The binding site on this target, a collagen protein from Bacillales (possibly a single domain of it), poses a mixed chemical problem. Its strands offer backbone groups that need hydrogen-bond partners, while aromatic and aliphatic side chains lie among acidic ones. A binder has to pair with the backbone and cover the greasy surface without burying charges unpartnered.

Target sequence: MPILSTGPIENNAVSGVRPTQTVTVKLVKRDAVGGSAVSIQGYLLGATRILYVSEVINIAPNEVVTRDYFADLDAFEFIFTIGEATEEEIGISVWGKTSTGQLVNAHRVVTHEKLSSEV

Starting minibinder, 66 residues: GPKETLAVTQEEWDEIVELGAEDLSDNVSVQEFKKWVKENGFYLEIPDEIAKIFIKKIRKYIKARQ

Predicted complex (target, then binder):
């Protein structure tokens, strides 16, 4: 099961306002075959990690799903686990937005690999 | 039973702030807020840091309505 992550995202306030107020996640199922479940986990990053988003999205063939998550936090990270499909069948984008909806950053989502024994 | 979905979507944030402003005082504590959230069936657990941010936004909303 593929796991993808934004990695940790810094969002400290600038002149009293954090640049990112909302994170928009867009999921695209690129094929017409079967359904897929995508687990979305969002973490508040302080001295420790605190889970504040945990959602499973069932995405139908060719469906596009958009989710807006609260992100007025000093730092955060989003992690996506794709069940029953490869990451190539599911497109994922993560965008930071201001309170007025202006785009702050596009956050790259990359494969998070778990390595066990190698050889 | 199955675990509650913990999802803090922007829409859910807006709803909680609006309802909280109707039900809660502007001096609500973190523990009072967490109890209220649980009693109203929004979430099973909410981290203290998130609760503090909700409370701040609720206070702002109450002030704007006056």
């Amino acid at each position: 099961m593929p796991i993808l992550s934004t990695g940790p995202i810094e969002n400290n306030a600038v002149s009293g306002v954090r640049p990112t107020q909302t994170v928009t996640v867009k999921l695209v199922k690129r094929d017409a075959v079967g359904g897929s479940a995508v687990s979305i986990q969002g973490y508040l990053l302080g001295a420790t990690r605190i889970l504040y988003v945990s959602e499973v999205i069932n995405i139908a063939p060719n469906e596009v799903v958009t989710r807006d998550y609260f992100a007025d936090l000093d730092a955060f990270e989003f992690i996506f686990t794709i069940g029953e499909a490869t990451e190539e069948e599911i497109g994922i984008s993560v965008w930071g937005k201001t309170s007025t909806g202006q785009l702050v950053n596009a956050h790259r989502v990359v494969t998070h690999e778990k390595l066990s024994s190698e050889v | 039973g199955p675990k509650e979905t913990l999802a803090v979507t922007q829409e859910e944030w807006d709803e909680i702030v609006e309802l909280g402003a109707e039900d809660l005082s502007d001096n609500v504590s973190v523990q009072e807020f967490k109890k209220w959230v649980k009693e109203n069936g929004f979430y099973l657990e909410i981290p203290d840091e998130i609760a503090k941010i909700f409370i701040k936004k609720i206070r702002k909303y109450i002030k704007a309505r006056q």

Every structure here, and every gain, loss or tie, is computed rather than measured.

At the start, binder loop residues 6 to 9 lie along the target strands, with helix 1 and helix 3 contributing on the same site. Each design mutates the running best, initially this starting sequence.

## Design 1: L6M, I53R

Binder L6 rests on target Y52 and pairs its backbone with target S54, while I53 in helix 3 touches target F70. L6M with I53R — predicted call: far better.

M6 keeps the leucine's contacts, and R53 moves to target L73, close to the like charge of target R18. Binder T5 and V8 gain hydrogen bonds to the backbone of target S54 and Y52, respectively. Better strand pairing may explain the gain, though neither mutation is isolated. Both carry forward.

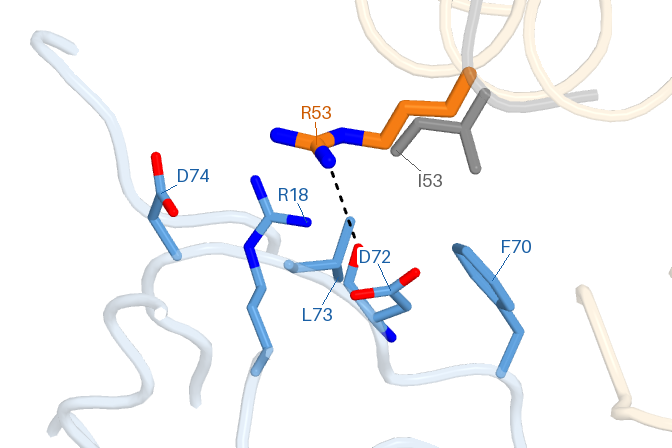
I53R near target R18, F70 and L73, with the old side chain gray, the new one orange and target residues blue. In every panel, a dashed line is a polar contact in that particular model; only those that persist from model to model count as bonds in the text.

## Design 2: Q10R, R53Q

Binder Q10, in helix 1, hydrogen-bonds to target T22 and pairs backbones with target D68; R53 touches target L73. For this variant, binding probably deteriorates sharply.

No reliable bound arrangement emerges. Arginine may fit poorly where glutamine meets T22, but R53Q could also be responsible. Neither is kept.

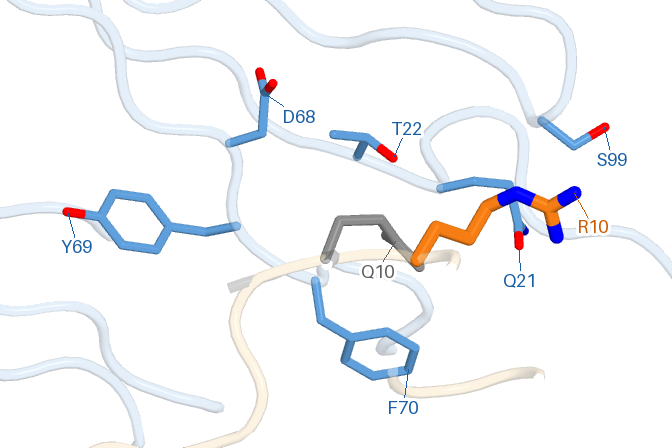
Q10R with target T22, D68 and Y69.

## Design 3: E49Y, R53N

In binder helix 3, E49 grazes target L44 and I50, and R53 leans on target L73. Basically, the pair pushes predicted binding far downward.

The binder's placement becomes uncertain. Asparagine may be too short to replace the packing of arginine, or tyrosine too bulky for its spot. Design 1 remains the running best.

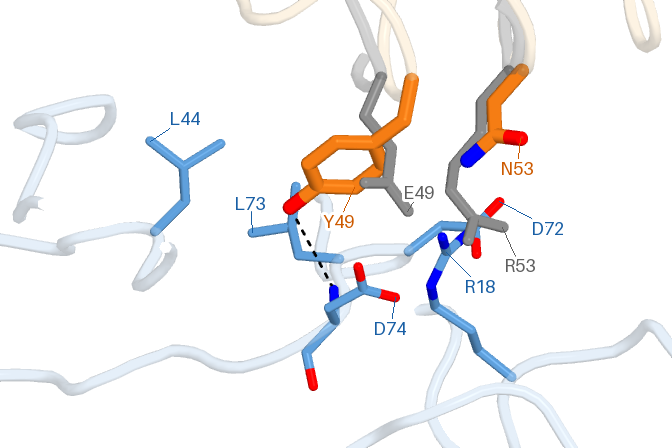
E49Y and R53N with target R18, L44 and L73.

## Design 4: A7D, T9Q

Binder loop residues A7 and T9 sit against target E55 and Y69, respectively. The computed verdict on A7D with T9Q is greatly reduced binding.

There is no trustworthy pose to inspect. Repulsion between the new aspartate and target E55 is plausible, but cannot be separated from losing the threonine. Both mutations are dropped.

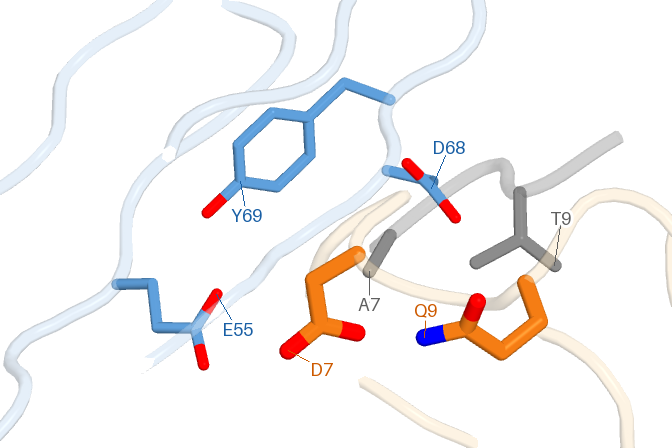
A7D and T9Q with target E55, D68 and Y69.

## Design 5: M6V, T9R

Binder M6 covers target Y52, and T9 meets target Y69. M6V with T9R — predicted call: far worse.

The complex is poorly defined. Valine may lack the reach to cover Y52, and arginine gives up the compact, strand-favoring shape of threonine. The running best stands.

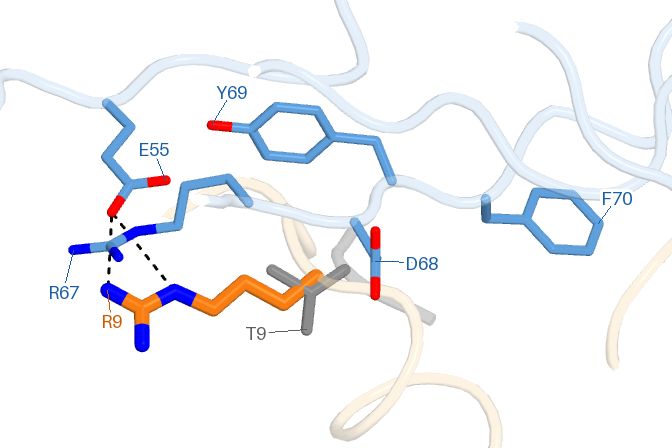
T9R with target E55, R67 and Y69.

## Design 6: A7M, I50K

Binder A7 touches target E55, while the binder's own I50, in helix 3, lies on target Y52. For this variant, binding probably falls steeply.

No dependable docking is found. Lysine may bring charge into a hydrophobic contact, or methionine may crowd the loop. Neither carries forward.

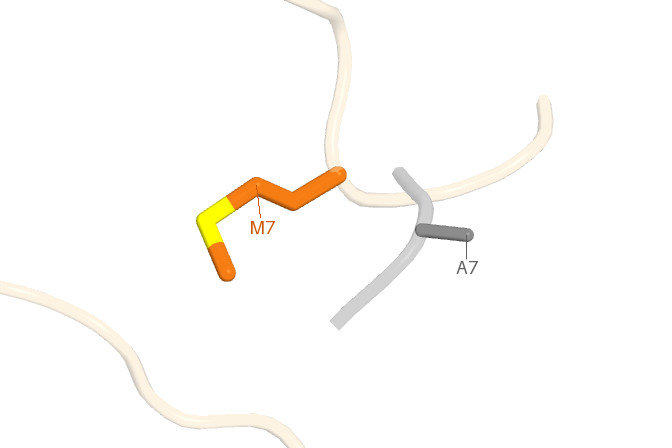
Close-up of A7M, with no target residues drawn.

## Design 7: T9F, I50K

Binder T9 and I50 each contact a target tyrosine, Y69 and Y52 respectively. Basically, these mutations drive expected binding a long way down.

Again the pose is unresolved, and the pair is dropped. Sharing I50K with design 6 makes the lysine a suspect, although it is never tested alone.

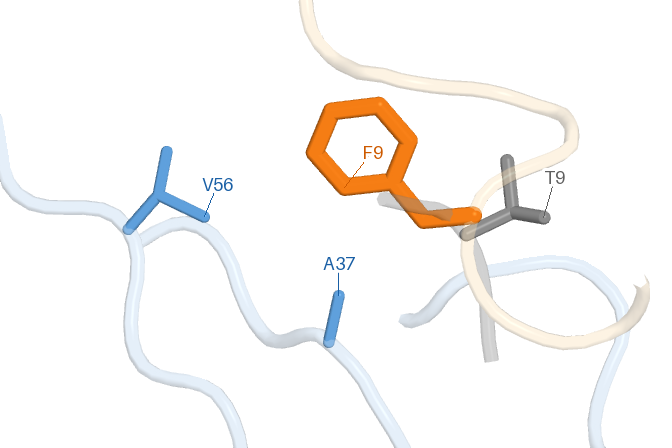
T9F with target A37 and V56.

## Design 8: G1M, M6I

Binder G1 has no lasting target contact; M6 lies on target Y52 and pairs with target S54. The modelled verdict is essentially unchanged binding.

M1 stays free, and I6 reproduces the methionine's contacts. Position 6 apparently accepts several aliphatic side chains of similar size. Design 1 is retained.

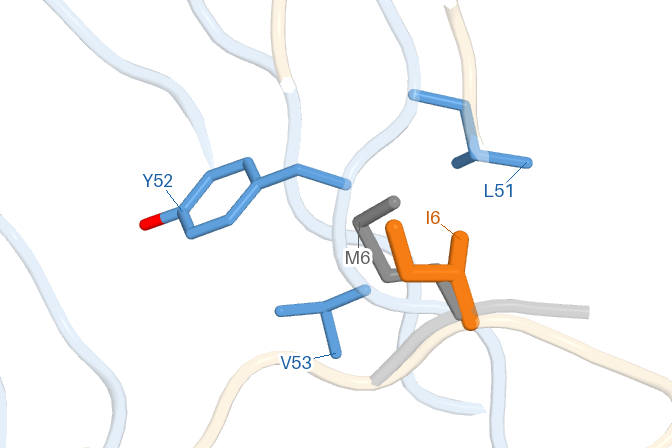
M6I with target L51, Y52 and V53.

## Design 9: Q10V, I50M

Binder Q10 engages target T22 and D68, and binder I50 touches target Y52. Q10V with I50M — predicted call: much worse.

The binder cannot be placed with confidence. Valine has no side-chain group to hydrogen-bond with T22, which may matter, as may the flexibility of methionine. Both are set aside.

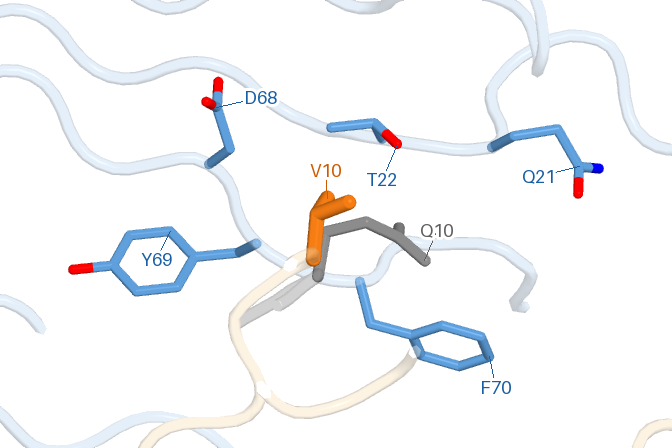
Q10V with target Q21, T22 and D68.

## Design 10: M6F, Q10I

Binder M6 rests against target Y52, and Q10 hydrogen-bonds to target T22. For this variant, binding probably weakens greatly.

No clear pose results, and neither mutation is kept. Another loss involving Q10 suggests that its amide is useful, though a rigid ring at position 6 could also disturb the loop.

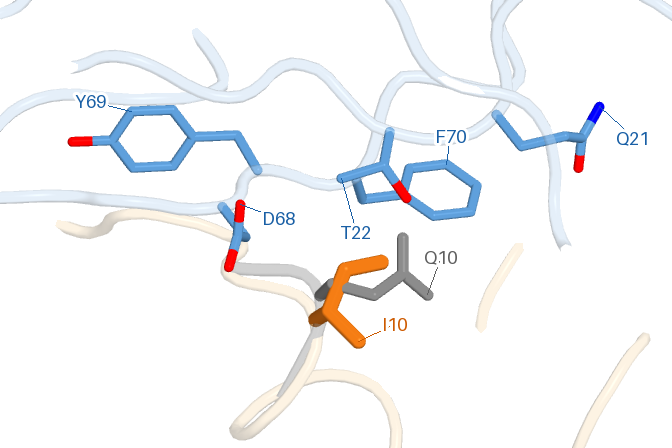
Q10I with target T22, D68 and F70.

## Design 11: W13F, R53I

Binder W13, in helix 1, lies on target F70; R53 touches target L73 near target R18. Basically, the pair moves predicted binding almost nowhere.

F13 and I53 both contact F70. Binder M6 adds packing against target L51, while T5 loses its hydrogen bond to target S54. These changes may offset each other, and design 1 stays the running best.

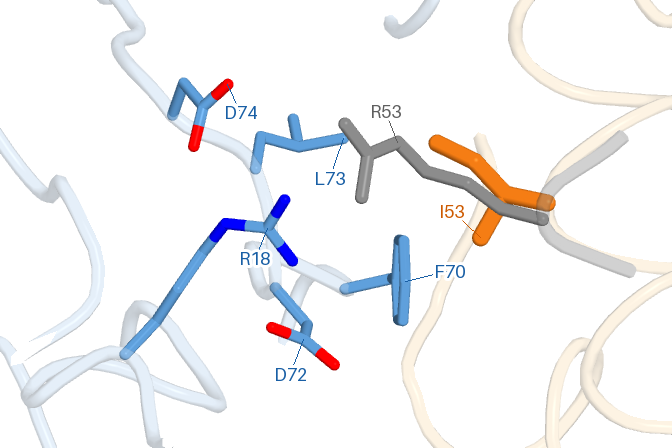
R53I with target R18, F70 and L73.

## Design 12: T9I, Q10V

Where the binder loop enters helix 1, T9 touches target Y69 and Q10 meets target T22 and D68. The computed verdict is strongly reduced binding.

The bound geometry is uncertain. Both replacements remove polar groups, so hydrophobic packing alone seems insufficient at this junction. Neither is adopted.

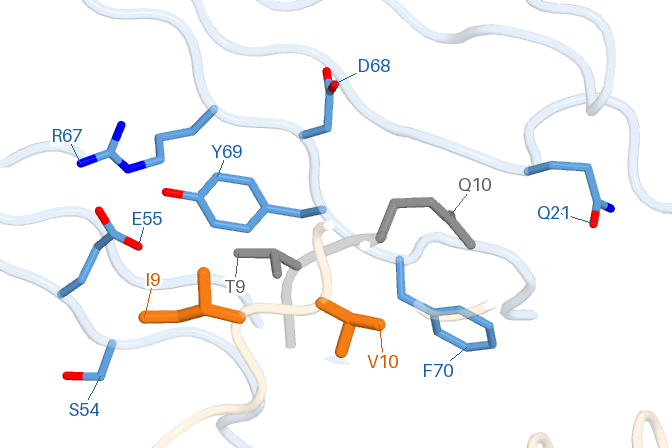
T9I and Q10V with target Q21, D68 and Y69.

## Design 13: P47V, E49Q

Binder P47, in the loop before helix 3, sits on target I50; E49 only brushes target L44 and I50. P47V with E49Q — predicted call: far worse.

V47 still touches target I50, and Q49 packs against both target residues, so the contacts do not explain the loss. Proline's rigidity may help position helix 3. The pair is dropped.

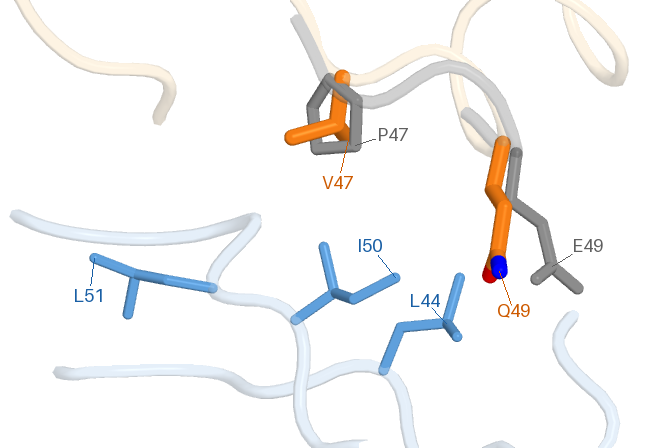
P47V and E49Q with target L44, I50 and L51.

## Design 14: A7N, W13F

Binder A7 contacts target E55, and W13 contacts target F70. For the A7N, W13F variant, binding probably improves.

N7 packs against target S54 and E55, hydrogen-bonding to the S54 backbone and to E55. F13 stays on F70, joined by binder R53, which leaves target L73. Binder T5 loses its bond to S54. The new amide plausibly suits this polar stretch better than a methyl group does, but W13F may share the credit. This becomes the running best.

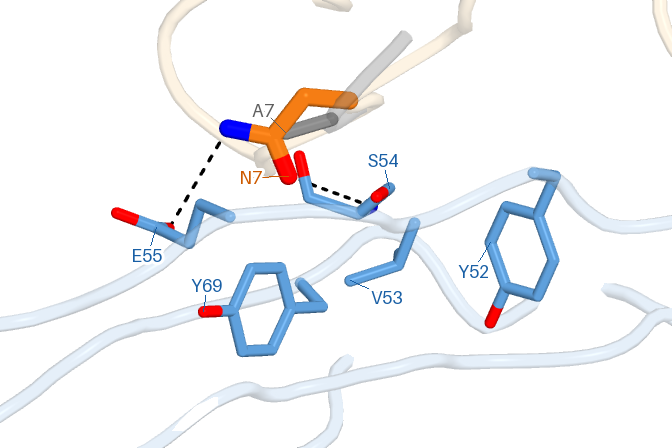
A7N with target S54, E55 and Y69.

## Design 15: M6L, Y61K

Binder M6 touches target Y52 and pairs with target S54; Y61, in helix 3, makes no consistent target contact. Basically, the pair pushes predicted binding upward.

L6 keeps the same partners and K61 finds none, leaving the gain unexplained by contacts. Leucine's lower flexibility could help, as could added positive charge near an acidic site. Both mutations join the running best.

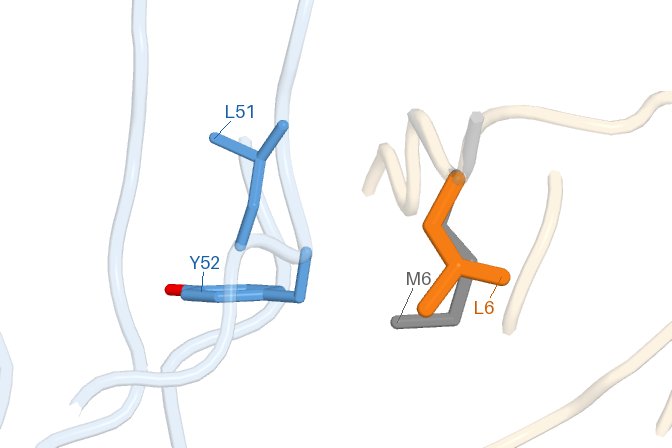
M6L with target L51 and Y52.

## Design 16: T9I, F13R

Binder T9 and F13 lie against target Y69 and F70, respectively. The modelled verdict is heavily reduced binding.

No credible pose remains. Arginine replaces an aromatic contact with a charge, and isoleucine removes the threonine hydroxyl; either could be costly. Neither is kept.

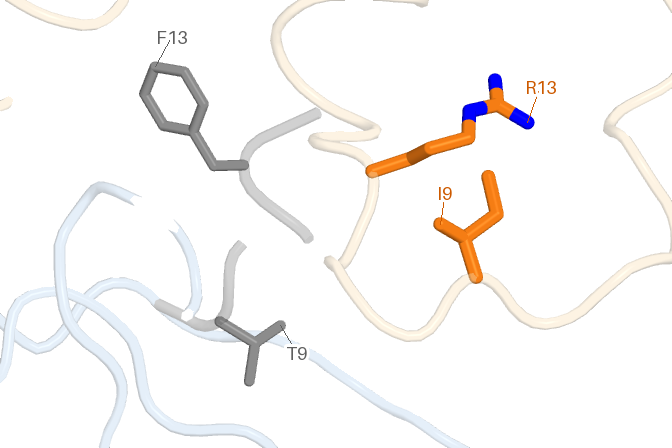
Close-up of T9I and F13R, with no target residues drawn.

## What the target wants

Design 15 is the overall best. It differs from the start by A7N, W13F, I53R and Y61K, and is predicted to bind far better, with a confidently modelled interface.

Final sequence: GPKETLNVTQEEFDEIVELGAEDLSDNVSVQEFKKWVKENGFYLEIPDEIAKRFIKKIRKKIKARQ

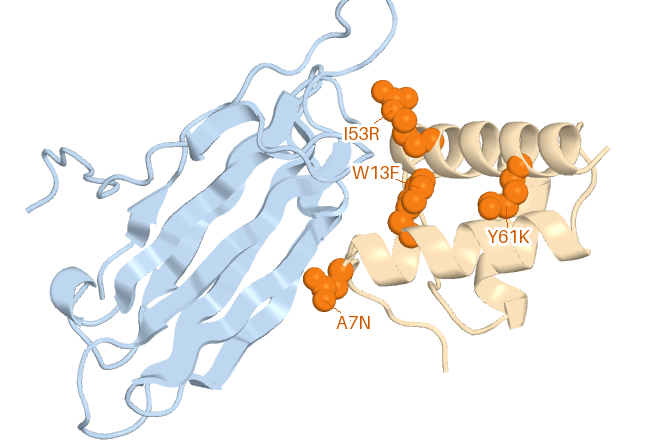
The final complex, with the target pale blue, the binder pale orange and side chains that differ from the start as orange spheres.

The predictions favor a binder whose backbone pairs with the target strands: L6 with target S54, V8 with target Y52 and F70, and Q10 with target D68. Along this segment they favor a medium-sized aliphatic residue at 6 against target Y52, asparagine at 7 beside target S54 and E55, threonine at 9 on target Y69, and glutamine at 10 bonding to target T22.

Around that segment, target F70 is covered by an aromatic residue at binder position 13 and by arginine at 53, where isoleucine also appears workable. Binder P47 rests on target I50, and binder E49 and I50 end up against target L44.

The predictions argue against replacing binder T9, Q10 or I50, since every design that does so fares far worse. They also disfavor the designs with valine or phenylalanine at 6, aspartate or methionine at 7, arginine at 13, an amide at 53, or P47V with E49Q. All these mutations come in pairs, so the warnings are firmest where a position fails repeatedly with different partners.